A binder for this site has to cover a patch of glycine, proline and aromatic side chains while accommodating the acidic and basic groups around it. Burying nonpolar surface is generally favorable, but taking water away from a charge is costly unless a partner replaces it. The target is a dinitrogenase iron-molybdenum cofactor biosynthesis protein from Methanofollis.

Target sequence: MKIAVATDGEGGLDAIVATDFGRGETFTLVEVEGEAIAAVRVVANEGRRMAQGAGIAAADQVLEEGVDAVAGGHFGPHGEEIFREEGIDLVYIPKVTAREAVERYLAHLKGA

The starting design is an 85-residue minibinder that meets the target with two helices.

Starting sequence: SEELLREIEDMLEAFEEAVEDYAEELLEEGKYSSEEIERLLREYKERFLPQVAWILGGNRELYEDFGRRQGEIVEKVMREVRRRQ

This is the structural model for those sequences.
């Protein structure tokens, strides 16, 4: 499975989850096999500086990566709607590392 | 626990930022009544709340407190919206 985490700074598993998914500096793309992180890739959030539509642009960019879930502190109403319509899980978890966000989501899925 | 309570505060701060930004966007468009803005913010609140529940580990009291505090945030933002209109 693949998870996109909006991250501050240069990104990566030790980066902090961005408060606004659409305005984070990077997306940290995490591939998970079983219960383990198998791969990590970081891309710049291309639309983060847009005056309007940053949430939509972020959703479009991340959807092209083929993700199963997204993580951020919050999702603006437009980005949130797009992800729901595409059947992508939204993980609301601010101010933790990307690693912690992924690990807590995986633990949640296991207990479900 | 102290860590879960801190995470709740962090999530409420994120929610407040989201609602404030959304309200500002709607005000800047200049085509919504205060009642329409409030409806849109409360619809957003209703979509946000269930997503937090899974992080709270099924603790009903924390879930209900979170929802109540979200409502207080919407009311606070709506006081500013009405003042500006």
């Amino acid at each position: 499975m693949k998870i996109a985490v909006a991250t501050d700074g240069e990104g990566g598993l030790d980066a902090i989850v961005a408060t606004d998914f659409g305005r984070g500096e990077t997306f940290t793309l995490v591939e998970v096999e079983g219960e383990a992180i198998a791969a990590v890739r970081v891309v710049a959030n291309e639309g983060r500086r847009m005056a309007q539509g940053a949430g939509i642009a972020a959703a479009d960019q991340v959807l092209e990566e083929g993700v199963d879930a997204v993580a951020g502190g919050h999702f603006g109403p437009h980005g949130e709607e797009i992800f729901r319509e595409e059947g992508i899980d939204l993980v609301y978890i601010p101010k933790v590392t990307a690693r912690e966000a992924v690990e807590r989501y995986l633990a949640h899925l296991k207990g479900a | 626990s102290e860590e879960l309570l801190r995470e709740i505060e962090d999530m409420l701060e994120a929610f407040e930022e989201a609602v404030e930004d959304y309200a500002e966007e709607l005000l800047e468009e200049g085509k919504y009544s205060s009642e329409e803005i409030e409806r849109l913010l409360r619809e957003y609140k209703e979509r946000f709340l269930p997503q937090v529940a899974w992080i709270l580990g099924g603790n009903r009291e924390l879930y209900e407190d979170f929802g109540r505090r979200q409502g207080e945030i919407v009311e606070k933002v709506m006081r500013e919206v009405r003042r500006r209109q």

Each mutant is built on the baseline, the best design so far, and compared with it. All structures and outcomes here are computed predictions, with no laboratory measurement behind them.

## Mutant 1: A14->M

Binder A14, on the first helix, rests against target loop residues G73, H74 and P94. After A14->M, the binder is predicted to lose affinity relative to the baseline. Methionine keeps those neighbors and also reaches target T19, but its bulk probably hinders the helix's close approach.

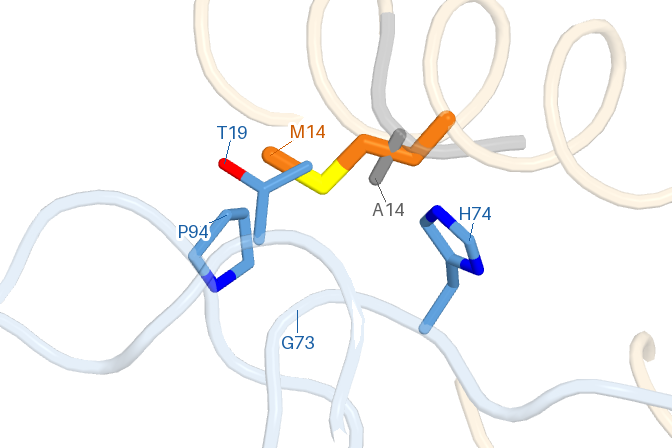
A14->M beside target T19, G73, H74 and P94, with the old side chain gray, the new one orange and target residues blue. Here and below, any dashes link polar atoms that lie close in one sampled model; some don't hold up in repeat predictions, and the text doesn't count them.

## Mutant 2: E28->S/E43->D

Binder E28 and E43, one on each helix, make no lasting contact with the target. The E28->S/E43->D pair greatly boosts predicted affinity, and both edits enter the baseline. Neither new residue engages the target, and the only new feature, binder E17 lying near the similarly charged target D20, does not explain the gain. Neither edit can be credited alone.

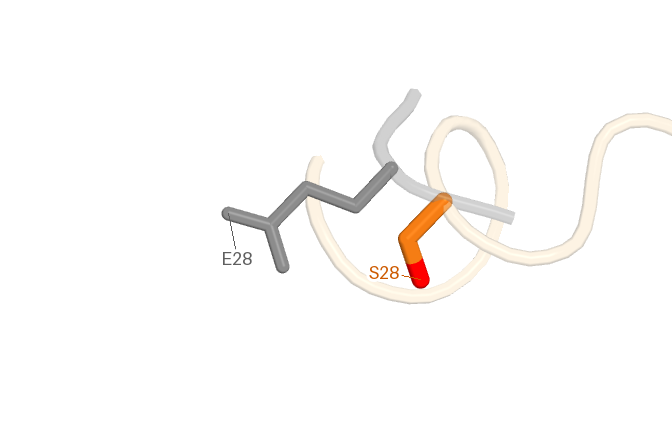
E28->S, with no target residue near enough to draw.

## Mutant 3: E29->Q

Binder E29, on the first helix, also lacks a regular target partner. E29->Q is likely an improvement, and it is carried forward. The glutamine stays off the interface, while binder I55 now lies against target Y92. Removing a negative charge may help the acidic helix settle, but any such effect is indirect.

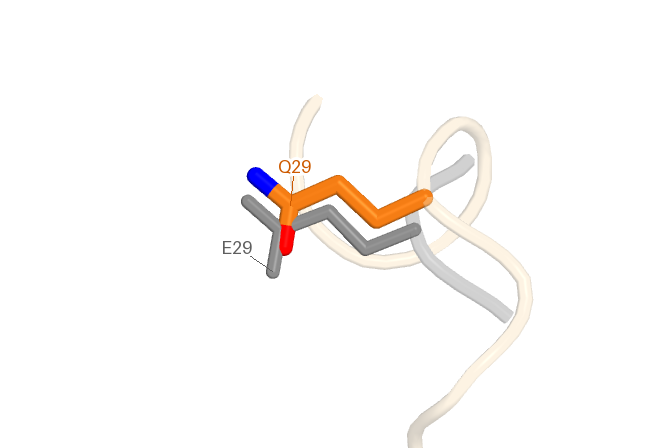
E29->Q, with no target residue within drawing range.

## Mutant 4: D10->E

Binder D10 lies against target K95 and forms a salt bridge with it. When you put D10->E into the binder, predicted affinity falls sharply. Glutamate keeps that bridge, but those from binder E7 to target R104 and binder E13 to target K95 disappear. The extra methylene seems to upset the surrounding network of charges.

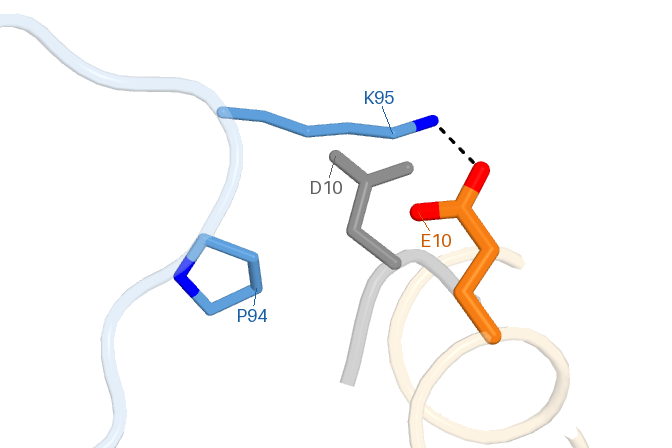
D10->E beside target P94 and K95.

## Mutant 5: R47->K/I55->F

On the second helix, binder R47 forms a salt bridge with target E80, close to target R84, and binder I55 touches target Y92. After R47->K/I55->F, the binder is expected to show a large loss in affinity. Lysine loses the bridge yet stays near the positive R84, and phenylalanine only grazes target Y92, I93 and R104. Binder Q51 also loses its hydrogen bonds. Either edit could be responsible.

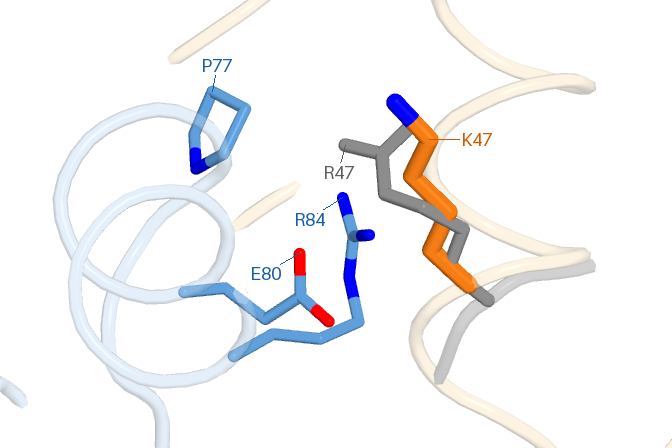
R47->K with target P77, E80 and R84.

## Mutant 6: W54->L

Binder W54 spreads across target V91, R104, Y105 and H108. The W54->L edit severely compromises predicted affinity. The binder can no longer be placed reliably on the target, which suggests that leucine is too small to replace the broad, flat indole as an anchor.

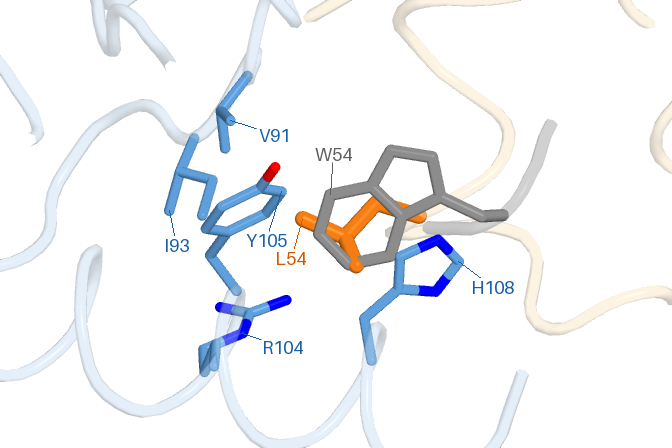
W54->L among target V91, I93, R104, Y105 and H108.

## Mutant 7: M11->S

Binder M11 makes nonpolar contact with the ring of target P94. M11->S is likely a major setback. Serine instead meets target Y92, with a backbone hydrogen bond, and binder E17 loses its hydrogen bond to target H74. The new polar contact apparently cannot repay the loss of methionine's fit against the proline.

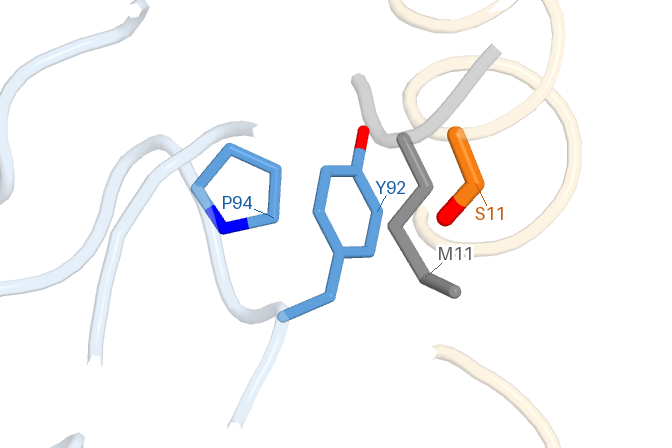
M11->S near target Y92 and P94.

## Mutant 8: A18->S

The methyl group of binder A18 sits against target H74. When you put A18->S into the binder, modelled affinity drops steeply. Serine still touches the histidine, but binder E17 no longer hydrogen bonds to it, and binder A14 leaves target G73. Even an added hydroxyl may be enough to disturb this close fit.

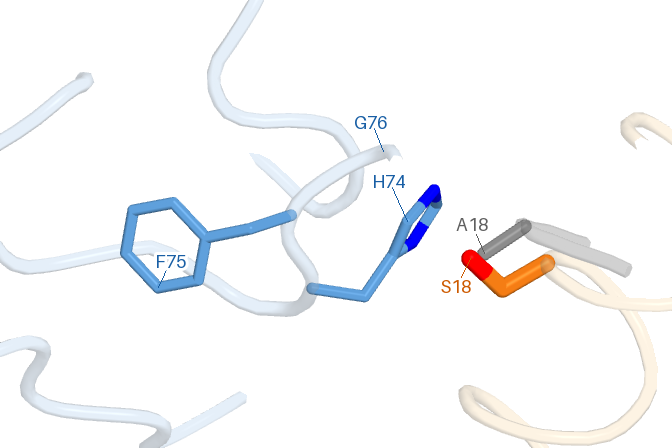
A18->S beside target H74, F75 and G76.

## Mutant 9: E17->D/F48->R

Binder E17 hydrogen bonds to target H74, and binder F48 leans on target Y92. After E17->D/F48->R, computed affinity is far below the baseline's. The shorter aspartate merely brushes target T19 and H74. Arginine still reaches Y92, but brings a charge to a formerly aromatic contact. Lost reach and altered packing are both plausible causes, and this mutant cannot separate them.

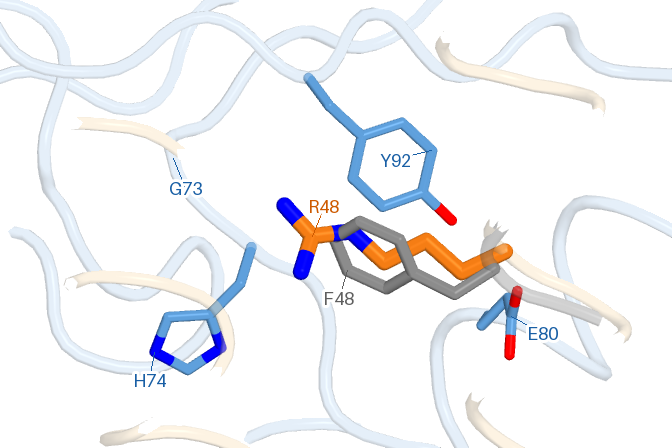
F48->R with target G73, H74, E80 and Y92.

## Mutant 10: D10->N/M11->Y

Binder D10 pairs with target K95, while binder M11 covers target P94. The D10->N/M11->Y combination compromises predicted affinity. Asparagine touches both target residues but cannot form a salt bridge. Tyrosine retains P94 and hydrogen bonds to the backbone of target Y92, while binder Q51 loses its hydrogen bonds to target E80 and Y92. The losses seem to outweigh the gains, though each edit's share is unknown.

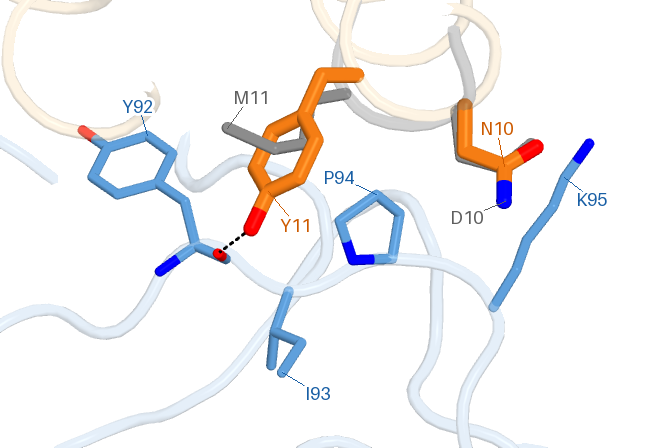
D10->N/M11->Y along target Y92, I93, P94 and K95.

## Mutant 11: D10->N/A14->L

In the baseline, binder D10 bridges to target K95 and binder A14 nestles against target G73. D10->N/A14->L is likely a serious setback. No dependable bound arrangement emerges. Crowding by leucine would agree with the earlier methionine result at position 14, but the missing charge at position 10 may also contribute.

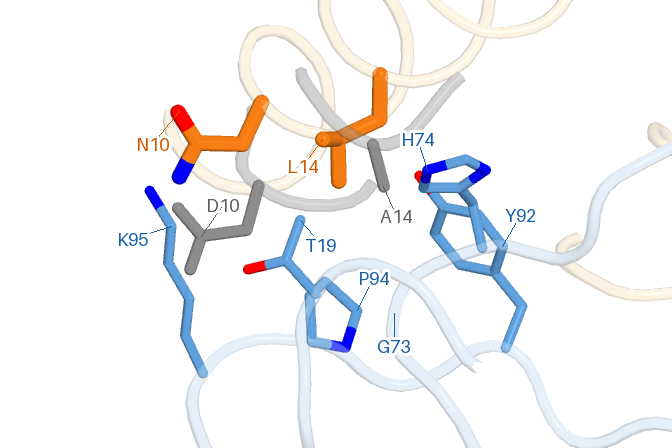
D10->N/A14->L with target T19, G73, H74, Y92, P94 and K95.

## Mutant 12: Y44->K

Binder Y44 lays its ring over target G76 and P77. When you put Y44->K into the binder, predicted affinity falls a long way. Lysine hydrogen bonds to the backbone of target F75 and forms a salt bridge with target E80, while binder R47 loses its own bridge to E80. The binder thus appears to give up aromatic packing merely to trade one ion pair for another.

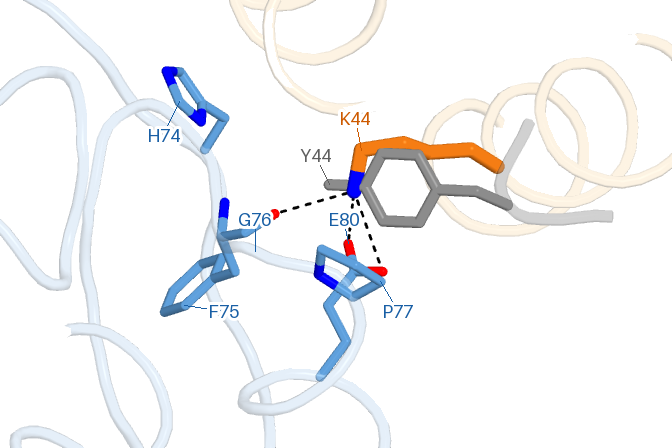
Y44->K near target H74, F75, G76, P77 and E80.

## Mutant 13: A18->L

Binder A18 offers target H74 only a methyl group. After A18->L, the binder is predicted to bind much more weakly than the baseline. Leucine keeps the histidine contact, but the binder shifts, separating its A14 from target G73 and breaking the bridge from its E13 to target K95. Together with the serine result, this suggests little room for anything beyond alanine.

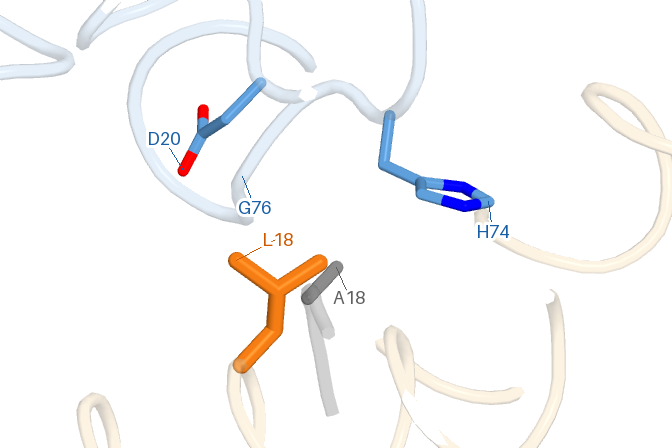
A18->L beside target D20, H74 and G76.

## Mutant 14: F48->L

Binder F48 makes an aromatic contact with target Y92. The F48->L edit greatly weakens modelled affinity. Leucine still touches the tyrosine, but the first helix rearranges its contacts: binder A14 trades target G73 for H74, and binder E13 loses its bridge to target K95. Hydrophobicity alone seems insufficient, and the ring's shape may help seat both helices.

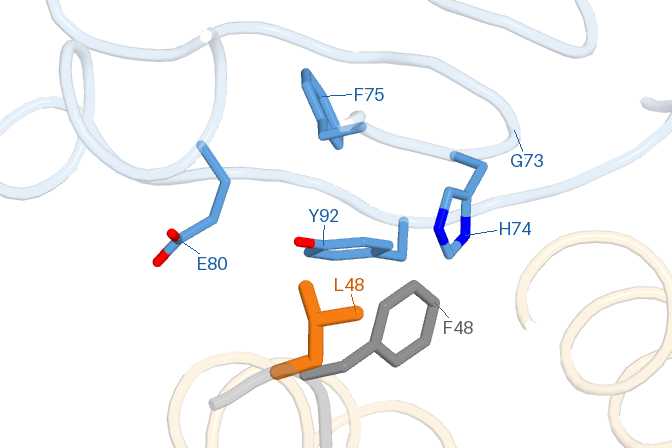
F48->L among target G73, H74, F75, E80 and Y92.

## Mutant 15: E3->N/Q51->Y

Binder E3 only skims target R104, whereas binder Q51 hydrogen bonds to target E80 and Y92. E3->N/Q51->Y is likely a large step backward. Asparagine finds no stable partner. Tyrosine lies against target L90 and Y92 without those hydrogen bonds, and binder I55 loses contact with Y92. Losing the glutamine amide is the more plausible cause, although neither edit is tested alone.

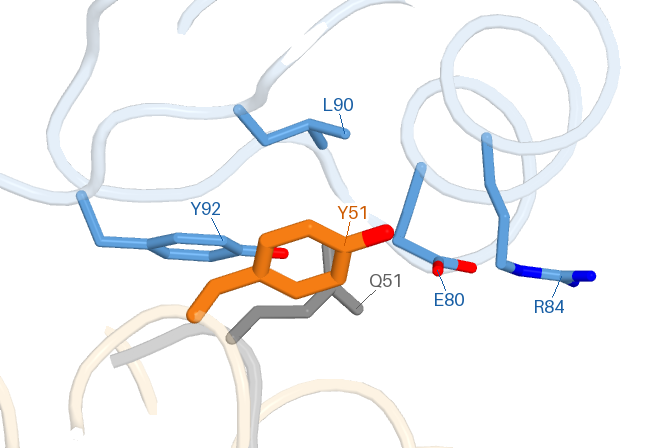
Q51->Y with target E80, R84, L90 and Y92.

## Mutant 16: Y22->P

Binder Y22, within the first helix, rests on target P77. When you put Y22->P into the binder, expected affinity plunges. The binder's position on the target becomes uncertain. Proline removes both the aromatic ring and a backbone hydrogen bond donor, so lost packing, a distorted helix or both may be responsible.

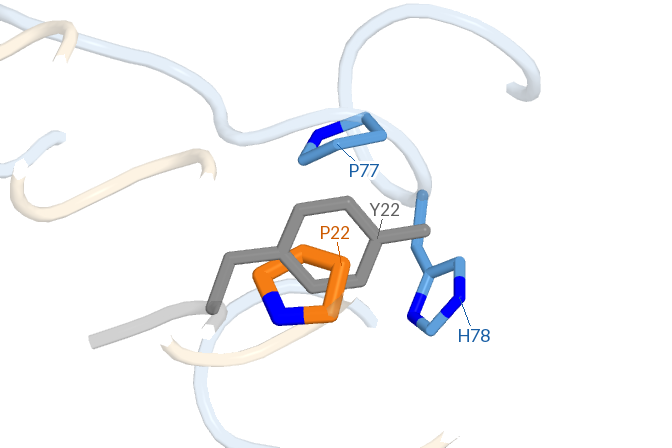
Y22->P near target P77 and H78.

## Mutant 17: E25->A

Binder E25 lies along target H78 and hydrogen bonds to it. After E25->A, the binder shows a large predicted loss in affinity. The complex can no longer be modelled with confidence. Since alanine suits helices well, the missing histidine interaction is a likelier cause than damage to the fold.

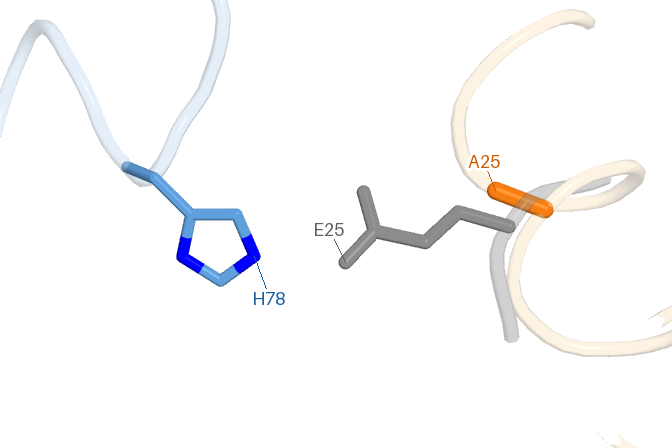
E25->A beside target H78.

## What the target wants from a binder

The best design carries E28->S/E29->Q/E43->D and is predicted to bind far better than the start, with a confidently modelled interface.

Final sequence: SEELLREIEDMLEAFEEAVEDYAEELLSQGKYSSEEIERLLRDYKERFLPQVAWILGGNRELYEDFGRRQGEIVEKVMREVRRRQ

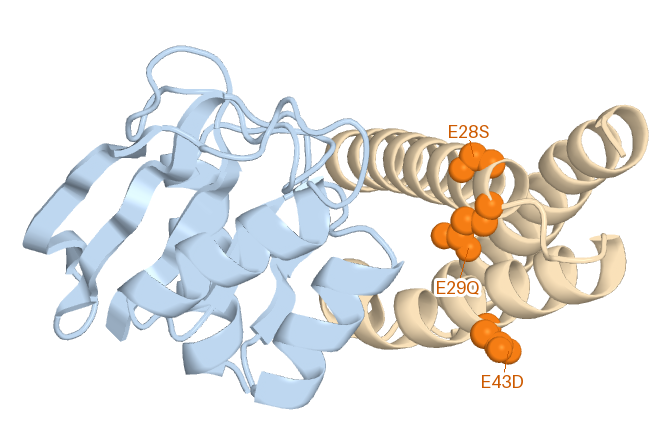
The final complex, with the target pale blue, the binder pale orange and side chains that differ from the start as orange spheres.

On the binder's first helix, the predictions favor alanines at 14 and 18, where target G73 and H74 come close, and methionine at 11 against target P94. They also favor acids of suitable length: aspartate at 10 for target K95, glutamate at 25 for target H78 and, less certainly, glutamate at 17 for target H74.

Aromatic rings appear to carry much of the packing, with binder Y22 and Y44 on target P77, binder F48 on target Y92, and binder W54 across target V91, R104, Y105 and H108. Binder R47 and Q51 supply polar partners for target E80, though the evidence for them comes from paired edits.

The predictions disfavor enlarging the close-fitting alanines, replacing the rings, putting proline within the first helix or giving up established polar pairs for additional contacts. The only gains come from replacing glutamates outside the contact surface, for reasons the contacts leave unclear, so the predictions favor preserving the binding face and varying the positions around it.